# Antibody substitutions against a Methylophaga transcriptional regulator

The target was a transcriptional regulator from Methylophaga sp., possibly a single domain of it.

Target sequence: MYKQNVYILFMDALNRAISFFGTRAALGEKLGYKSKGMAVRQWESRGSVPADVARKIEELTKGEITRAELCPELFGDINSAA

Starting antibody Fv, with heavy chain (HC) and light chain (LC) each numbered sequentially: VH: QVQLVQSGAEVKKPGSSVKVSCKASGGTLDSHFTSWVRQAPGQGLEWMGWIVLINGMTNYAQKFQGRVIITADESSNTAYMELNSLKSEDTAVYYCAKHEYIKSGGSGSYTRALLTIWGQGTMVTVSS VL: DIVLTQTPLSLPVSLGDQASISCRSSQSLLDKNGNNYLHWYLQKPGQSPKLLIYKASNRFSGVPDRFSGSGSGTDFTLKISRVEAEDLGVYFCSQDLQILQYTFGAGTKLELK

A model of the two together, with the target as the first chain:
Amino acid sequence: MYKQNVYILFMDALNRAISFFGTRAALGEKLGYKSKGMAVRQWESRGSVPADVARKIEELTKGEITRAELCPELFGDINSAA
Amino acid sequence: QVQLVQSGAEVKKPGSSVKVSCKASGGTLDSHFTSWVRQAPGQGLEWMGWIVLINGMTNYAQKFQGRVIITADESSNTAYMELNSLKSEDTAVYYCAKHEYIKSGGSGSYTRALLTIWGQGTMVTVSS
Amino acid sequence: DIVLTQTPLSLPVSLGDQASISCRSSQSLLDKNGNNYLHWYLQKPGQSPKLLIYKASNRFSGVPDRFSGSGSGTDFTLKISRVEAEDLGVYFCSQDLQILQYTFGAGTKLELK
Repeated sequence: MYKQNVYILFMDALNRAISFFGTRAALGEKLGYKSKGMAVRQWESRGSVPADVARKIEELTKGEITRAELCPELFGDINSAA
Repeated sequence: QVQLVQSGAEVKKPGSSVKVSCKASGGTLDSHFTSWVRQAPGQGLEWMGWIVLINGMTNYAQKFQGRVIITADESSNTAYMELNSLKSEDTAVYYCAKHEYIKSGGSGSYTRALLTIWGQGTMVTVSS
Repeated sequence: DIVLTQTPLSLPVSLGDQASISCRSSQSLLDKNGNNYLHWYLQKPGQSPKLLIYKASNRFSGVPDRFSGSGSGTDFTLKISRVEAEDLGVYFCSQDLQILQYTFGAGTKLELK
């Protein structure tokens, strides 16, 4: 139950990030990856992103997509308003 | 742009099951959520559940929990909806629909996922 | 469950008329950030539904400006300033206040007199 809620929030946030930049490849490129979206596909499949990726997404989207949404196990306790 | 093409109409007896397919083609098929929505003749729309194609995770509406099974074959860009223990009230057009996040206003605000791309619908008739 | 009640259920019009369709929600659809999670779809005869208006008042891509949405909280309205033949069909309101959970109104049929 809680695991599904965490996964739903993660996938929603990651899909919003993909849409923000247009494609998985565009998101990956903005994050410094030259993998044509492969890194993003791996995160989708795994159900998580690295903590530094979560921070970069929050920064690049100016808080529209937060690190707490992307990594609730790491950042959920910092009481992010986003 | 992605297009969703569904399998053909089906006639079923009460107590049986139906499995409807929804194949995505054109454009880039991403791992966005894909939903199933049904519409009984002359009635409104009923959301049934969604699936994430890349990993098969699902979530079902309470009304259909235990009767619906949504699956996917990512290699063929196809989602499936199986509805079991059919009754006459399950007679409906069944739609698949793809979720999109829509940029709202100027500076990067987005909606939650909205059902923007719909298949053509599949009529399922349940009769004795 | 959030219930959406549409009125009228049938709206006979002549082409060129102004039309107004109401959607009332059993719960407020307004979140703390000022977003109303109420959307409008049109289903033309023999077709699948198509998104018209999202978040109460925003026209989806390609939707003519004769369509406008308004309202907040529990009361929402879709207006068509000058009905054209291509506008005939059934209009549904929809809500997704709970993330990735959807309900729909029963529909309003816009039809010729």

All structures and outcomes here were computed rather than measured, so real binding may differ.

## The light chain beside target Asp12

The first variant had threonine in place of LC Ile99, in CDR-L3, and ranked better than the starting design. Both side chains lay against target Asp12, but a small polar residue is plausibly a better neighbour for a carboxylate than a hydrocarbon. HC Tyr101 also gained a backbone hydrogen bond with target Ser19. This variant became the baseline, the design to beat.

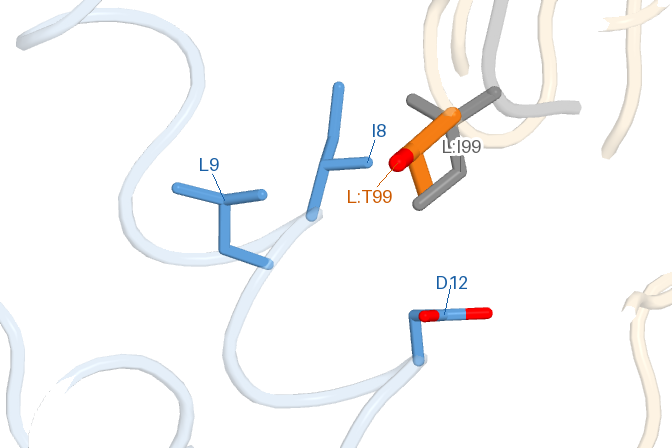
Threonine in place of LC Ile99 near target Ile8, Leu9 and Asp12, with the old side chain gray, the new one orange and target residues blue. In every panel, a dashed line is a polar contact in that particular model; some don't hold up in repeat predictions, and the text doesn't count them.

## The CDR-H2 and CDR-H3 loops

With leucine in place of both HC Ile54 and HC Tyr101, predicted affinity fell sharply. Ile54 had touched target Arg41, Glu44 and Ser45, while Tyr101 had hydrogen-bonded to target Asp12 and rested against Asp12, Asn15 and Arg16. The variant could not be placed reliably on the target. Leucine lacks tyrosine's ring and hydroxyl, a likely cost, though either substitution could have contributed.

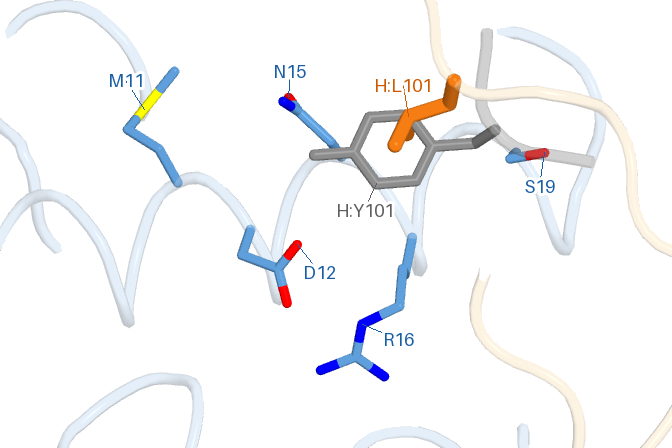
Leucine in place of HC Tyr101, with target Asp12, Asn15 and Arg16.

Leucine in place of HC His99, together with phenylalanine in place of HC Leu115, was predicted to be advantageous. Neither CDR-H3 position made lasting contact with the target before or after, but LC Leu100 newly met target Ile8. The pair may have acted indirectly, by changing how the loops were supported. Both substitutions entered the baseline.

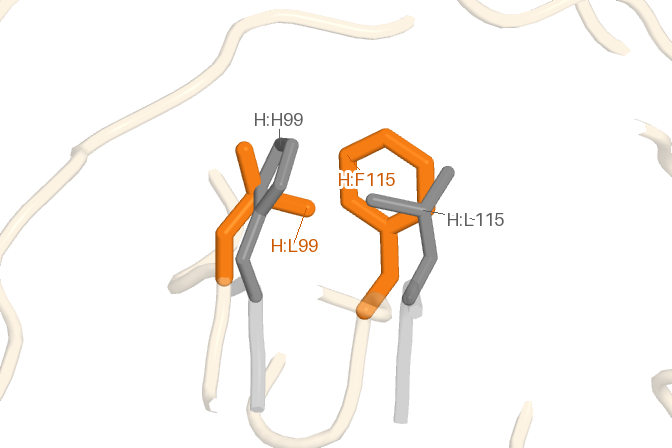
Leucine in place of HC His99 and phenylalanine in place of HC Leu115, with no target residue close enough to draw.

A variant with valine in place of HC Ile54 and isoleucine in place of HC Thr111 ranked about level with the baseline. The shorter valine exchanged contacts with target Arg41 and Glu44 for one with Ser45. Thr111 had only grazed target Arg16, whereas isoleucine reached Arg16, Ser19 and Phe20. The added contact brought no net gain, and neither substitution was kept.

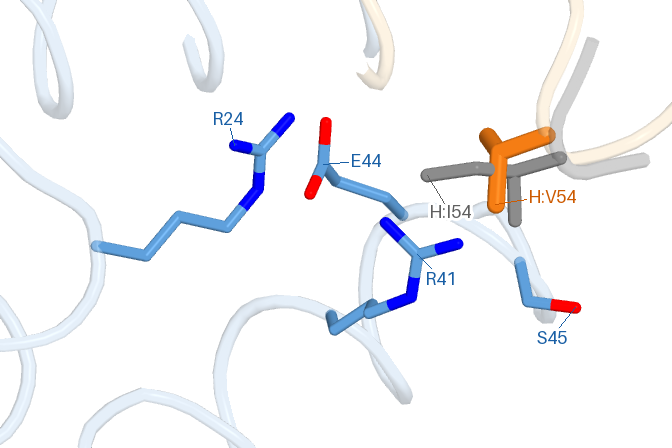
Valine in place of HC Ile54, with target Arg41, Glu44 and Ser45.

Leucine in place of HC Ser107 was predicted to be tolerated, without benefit. Neither residue engaged the target steadily, so the larger hydrophobic side chain apparently had little to bury itself against. Elsewhere, HC Phe33 gained contact with target Asn15, and HC Thr58 lost its backbone hydrogen bond to target Gln4. Serine stayed.

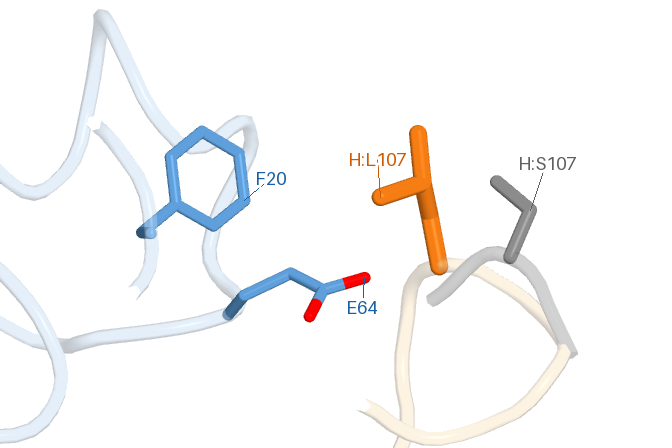
Leucine in place of HC Ser107, with target Phe20 and Glu64.

The variant carrying tryptophan in place of HC Tyr101 and proline in place of HC Thr111 was predicted to bind more weakly. Tryptophan lay against target Met11 and Asn15, giving up tyrosine's hydrogen bond to Asp12 and its contact with Arg16. Proline met target Asn15, Arg16 and Ser19, but the antibody shifted, losing the HC Ile54 contact with target Glu44 and a salt bridge from HC Glu74 to target Arg41. A bulkier ring, a stiffer loop or both may have disturbed the fit, and the pair was dropped.

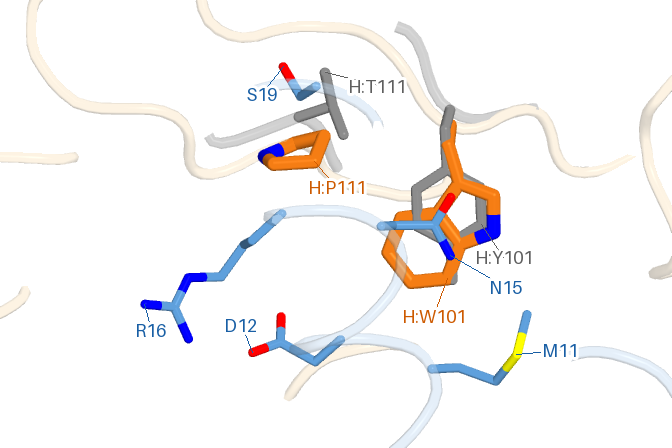
Tryptophan in place of HC Tyr101 and proline in place of HC Thr111, with target Met11, Asp12, Asn15 and Arg16 and the old binder laid onto the new pose.

Alanine in place of HC Asn55 and phenylalanine in place of HC Asn59, both in CDR-H2, together ranked worse. Asn55 had hydrogen-bonded to the backbone of target Glu44, which alanine's methyl group cannot do. The HC Glu74 salt bridge to target Arg41 also disappeared. Phenylalanine made fuller contact with target Gln4 and Ile8, and HC Tyr110 gained contact with target Ser19 and Phe20, but these apparently did not offset the polar losses. Both asparagines remained.

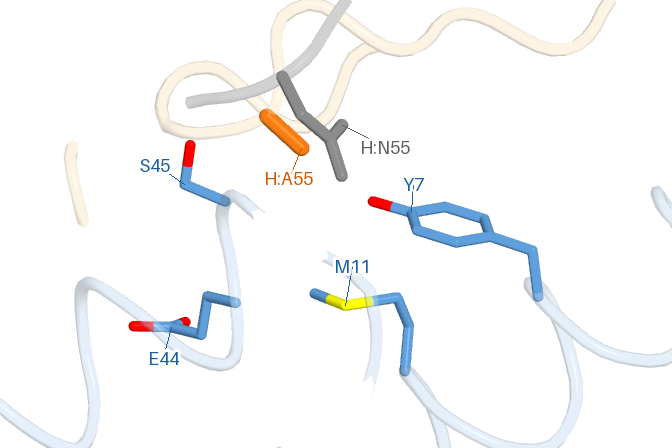
Alanine in place of HC Asn55, with target Tyr7, Glu44 and Ser45.

## The surface around target Met11 and Asn15

Serine in place of HC Phe33, combined with alanine in place of HC Tyr101, was predicted to be severely damaging. No dependable binding arrangement emerged, and the baseline stood. Phe33, in CDR-H1, had only brushed target Met11 and Asn15, so losing Tyr101's hydrogen bond and broad contact is the likelier cause, though Phe33 may also have supported nearby loops.

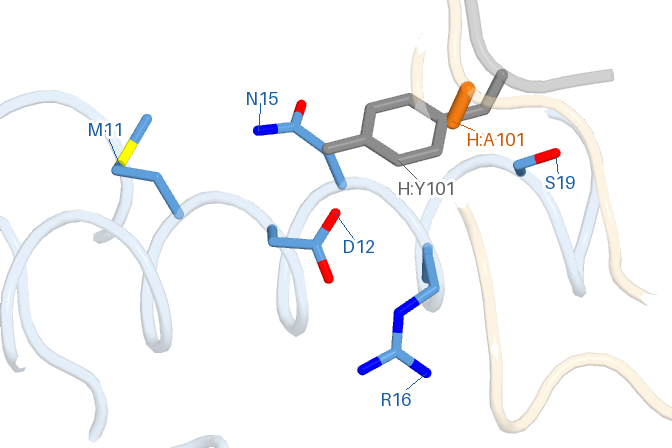
Alanine in place of HC Tyr101, with target Asp12, Asn15 and Arg16 and the variant laid onto the earlier design's pose.

When tyrosine was put in place of both HC Leu29 and HC Val52, predicted affinity rose. Leu29 had skimmed target Arg24, and Tyr29 held no regular contact. At position 52, valine had reached only target Met11, whereas tyrosine lay against Met11, Asn15 and Glu44 and hydrogen-bonded to the latter two. HC Met57 also gained contact with target Ile8. A ring tipped with a hydroxyl suits this mixed nonpolar and polar patch, making Tyr52 the probable contributor, although it was not tested alone. Both tyrosines joined the baseline.

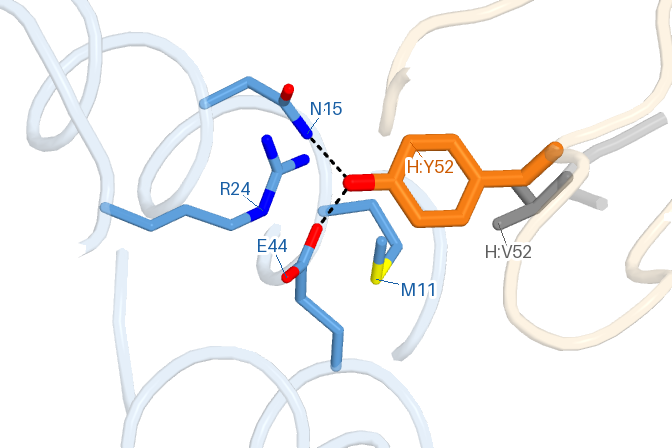
Tyrosine in place of HC Val52, with target Met11, Asn15 and Glu44.

## CDR-H3 and the neighbouring loops

Threonine in place of HC Lys103 left predicted affinity essentially unchanged. Lysine had hydrogen-bonded to the backbone of target Ser19 and Phe20, while the shorter threonine scarcely reached Ser19. The salt bridge from HC Asp30 to target Arg24 and the backbone hydrogen bond from HC Gly108 to target Arg16 went too. These bonds may have added little because water competes well for exposed polar groups. Lysine was retained.

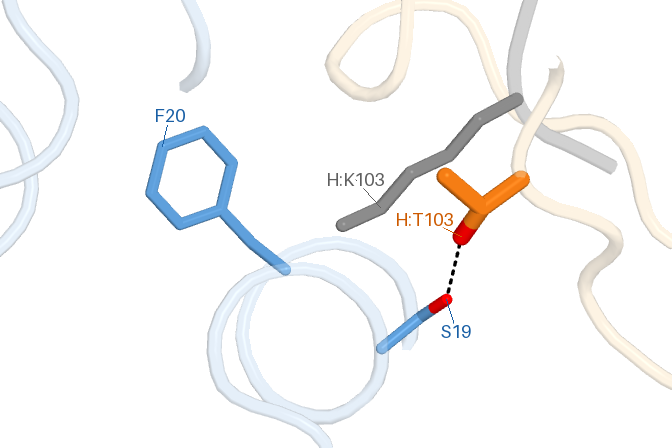
Threonine in place of HC Lys103, with target Ser19 and Phe20.

A variant with aspartate in place of HC Tyr101 and alanine in place of HC Ser109 ranked far worse. The antibody adopted a different pose, with Asp101 close to the like-charged target Glu69. Position 109 left target Glu64 and only grazed Ile78. In the original pose, aspartate would have removed the ring and brought a negative charge toward target Asp12, which could explain the move. Neither substitution was carried forward.

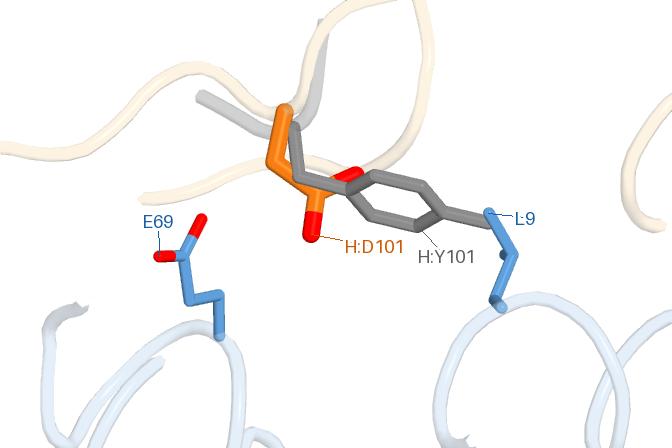
Aspartate in place of HC Tyr101, with target Leu9 and Glu69 and the old binder laid onto the new pose.

Phenylalanine in place of HC Tyr29 and leucine in place of HC Ser31 were predicted to be tolerated as a pair. Position 29 still made no sustained contact, and position 31 lost its faint touch on target Arg24. HC Gly108 lost its hydrogen bond to target Arg16. These CDR-H1 side chains seemed to contribute little directly, and the baseline was unchanged.

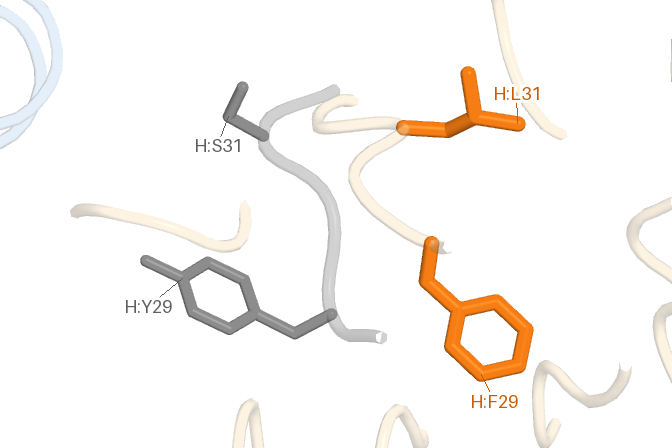
Leucine in place of HC Ser31 and phenylalanine in place of HC Tyr29, with the old binder laid onto the new pose and no target residue close enough to draw.

With glutamate in place of HC Ser109, the design ranked about the same. Like serine, glutamate touched target Glu64, now bringing two negative charges together, while HC His32 gained a hydrogen bond to target Arg24. Glu64 lies in a loop, where flexibility or solvent may have softened the repulsion. The substitution was not adopted.

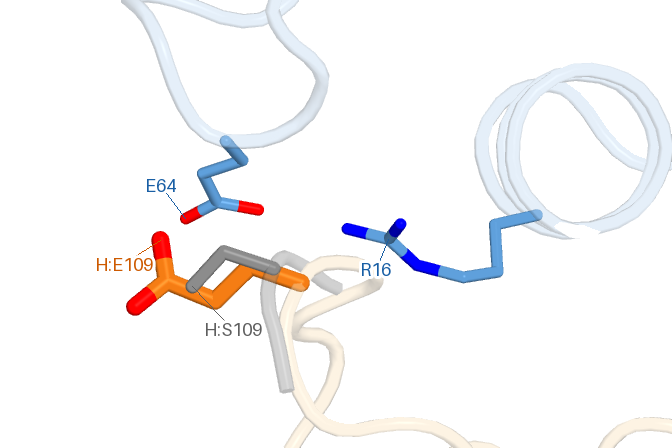
Glutamate in place of HC Ser109, with target Arg16 and Glu64.

Tyrosine in place of HC Gly106, along with glutamate in place of LC Thr99, was predicted to make the antibody bind much more weakly. Gly106 had lightly touched target Glu64, and Thr99 had sat against target Asp12. In a changed pose, Tyr106 met target Arg67, while Glu99 touched target Val6 and Leu9 and made a backbone hydrogen bond with Asn5. Repulsion from Asp12 is a plausible cause, as is replacing a flexible glycine with a bulky ring. Both were discarded.

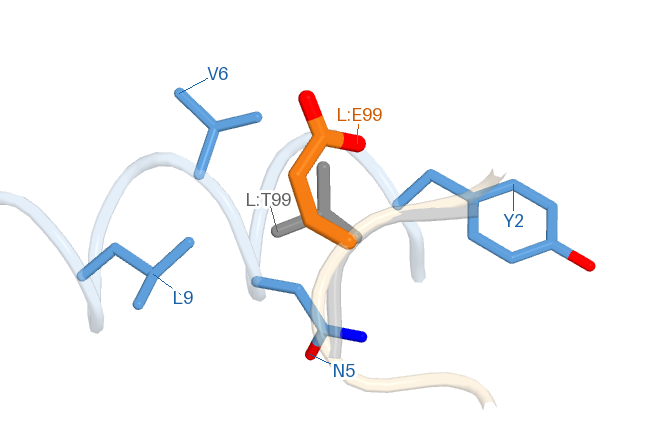
Glutamate in place of LC Thr99, with target Asn5, Val6 and Leu9 and the old binder laid onto the new pose.

Glutamine in place of HC Asn59 and methionine in place of HC Lys103 made little difference to predicted affinity. Position 59 traded a hydrogen bond to target Gln4 for contact with Ile8. Methionine rested against target Ser19 without lysine's hydrogen bonds. The HC Gly108 bond to target Arg16 and the HC Ser109 contact with target Glu64 were also lost, again suggesting that this stretch of CDR-H3 was forgiving. The baseline stayed.

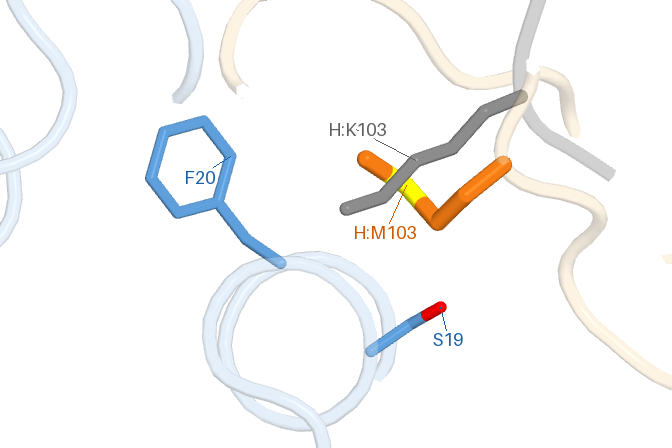
Methionine in place of HC Lys103, with target Ser19 and Phe20.

## The complete interface

The best design combined LC Thr99 with HC Tyr29, Tyr52, Leu99 and Phe115. It ranked far better than the start, and its interface was predicted with confidence.

Final sequence: VH: QVQLVQSGAEVKKPGSSVKVSCKASGGTYDSHFTSWVRQAPGQGLEWMGWIYLINGMTNYAQKFQGRVIITADESSNTAYMELNSLKSEDTAVYYCAKLEYIKSGGSGSYTRALFTIWGQGTMVTVSS VL: DIVLTQTPLSLPVSLGDQASISCRSSQSLLDKNGNNYLHWYLQKPGQSPKLLIYKASNRFSGVPDRFSGSGSGTDFTLKISRVEAEDLGVYFCSQDLQTLQYTFGAGTKLELK

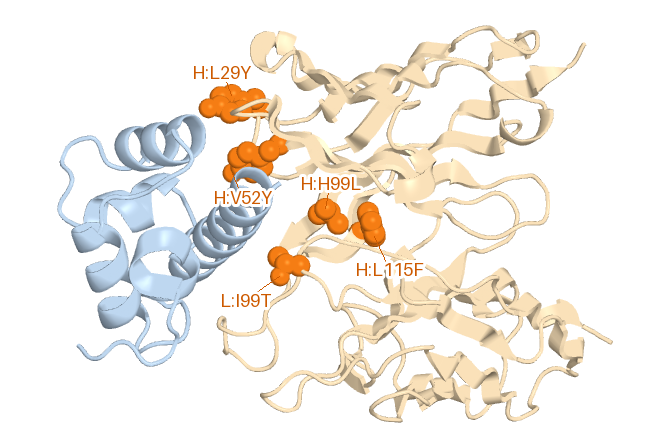
The whole final complex, with the target pale blue, the binder pale orange and side chains that differ from the start as orange spheres.

The predictions favor tyrosines on the target's helical surface. HC Tyr101 hydrogen-bonded to target Asp12 and lay against Asn15 and Arg16, and every variant replacing it ranked worse, although each carried a second substitution. HC Tyr52 spanned target Met11, Asn15 and Glu44. Around them, the favored design had hydrophobic HC Trp50, HC Met57 and LC Leu100 against target Ile8, a hydrogen-bond donor at HC 55 for the target Glu44 backbone, and a small, neutral, polar residue at LC 99.

The predictions argue against acidic residues facing target Asp12, and against giving up hydrogen bonds at HC 55 or 101 for added nonpolar contact. HC 103, 107 and 109 accepted other side chains without gain, while the pair at HC 99 and 115 showed that positions with no steady target contact can still raise predicted affinity.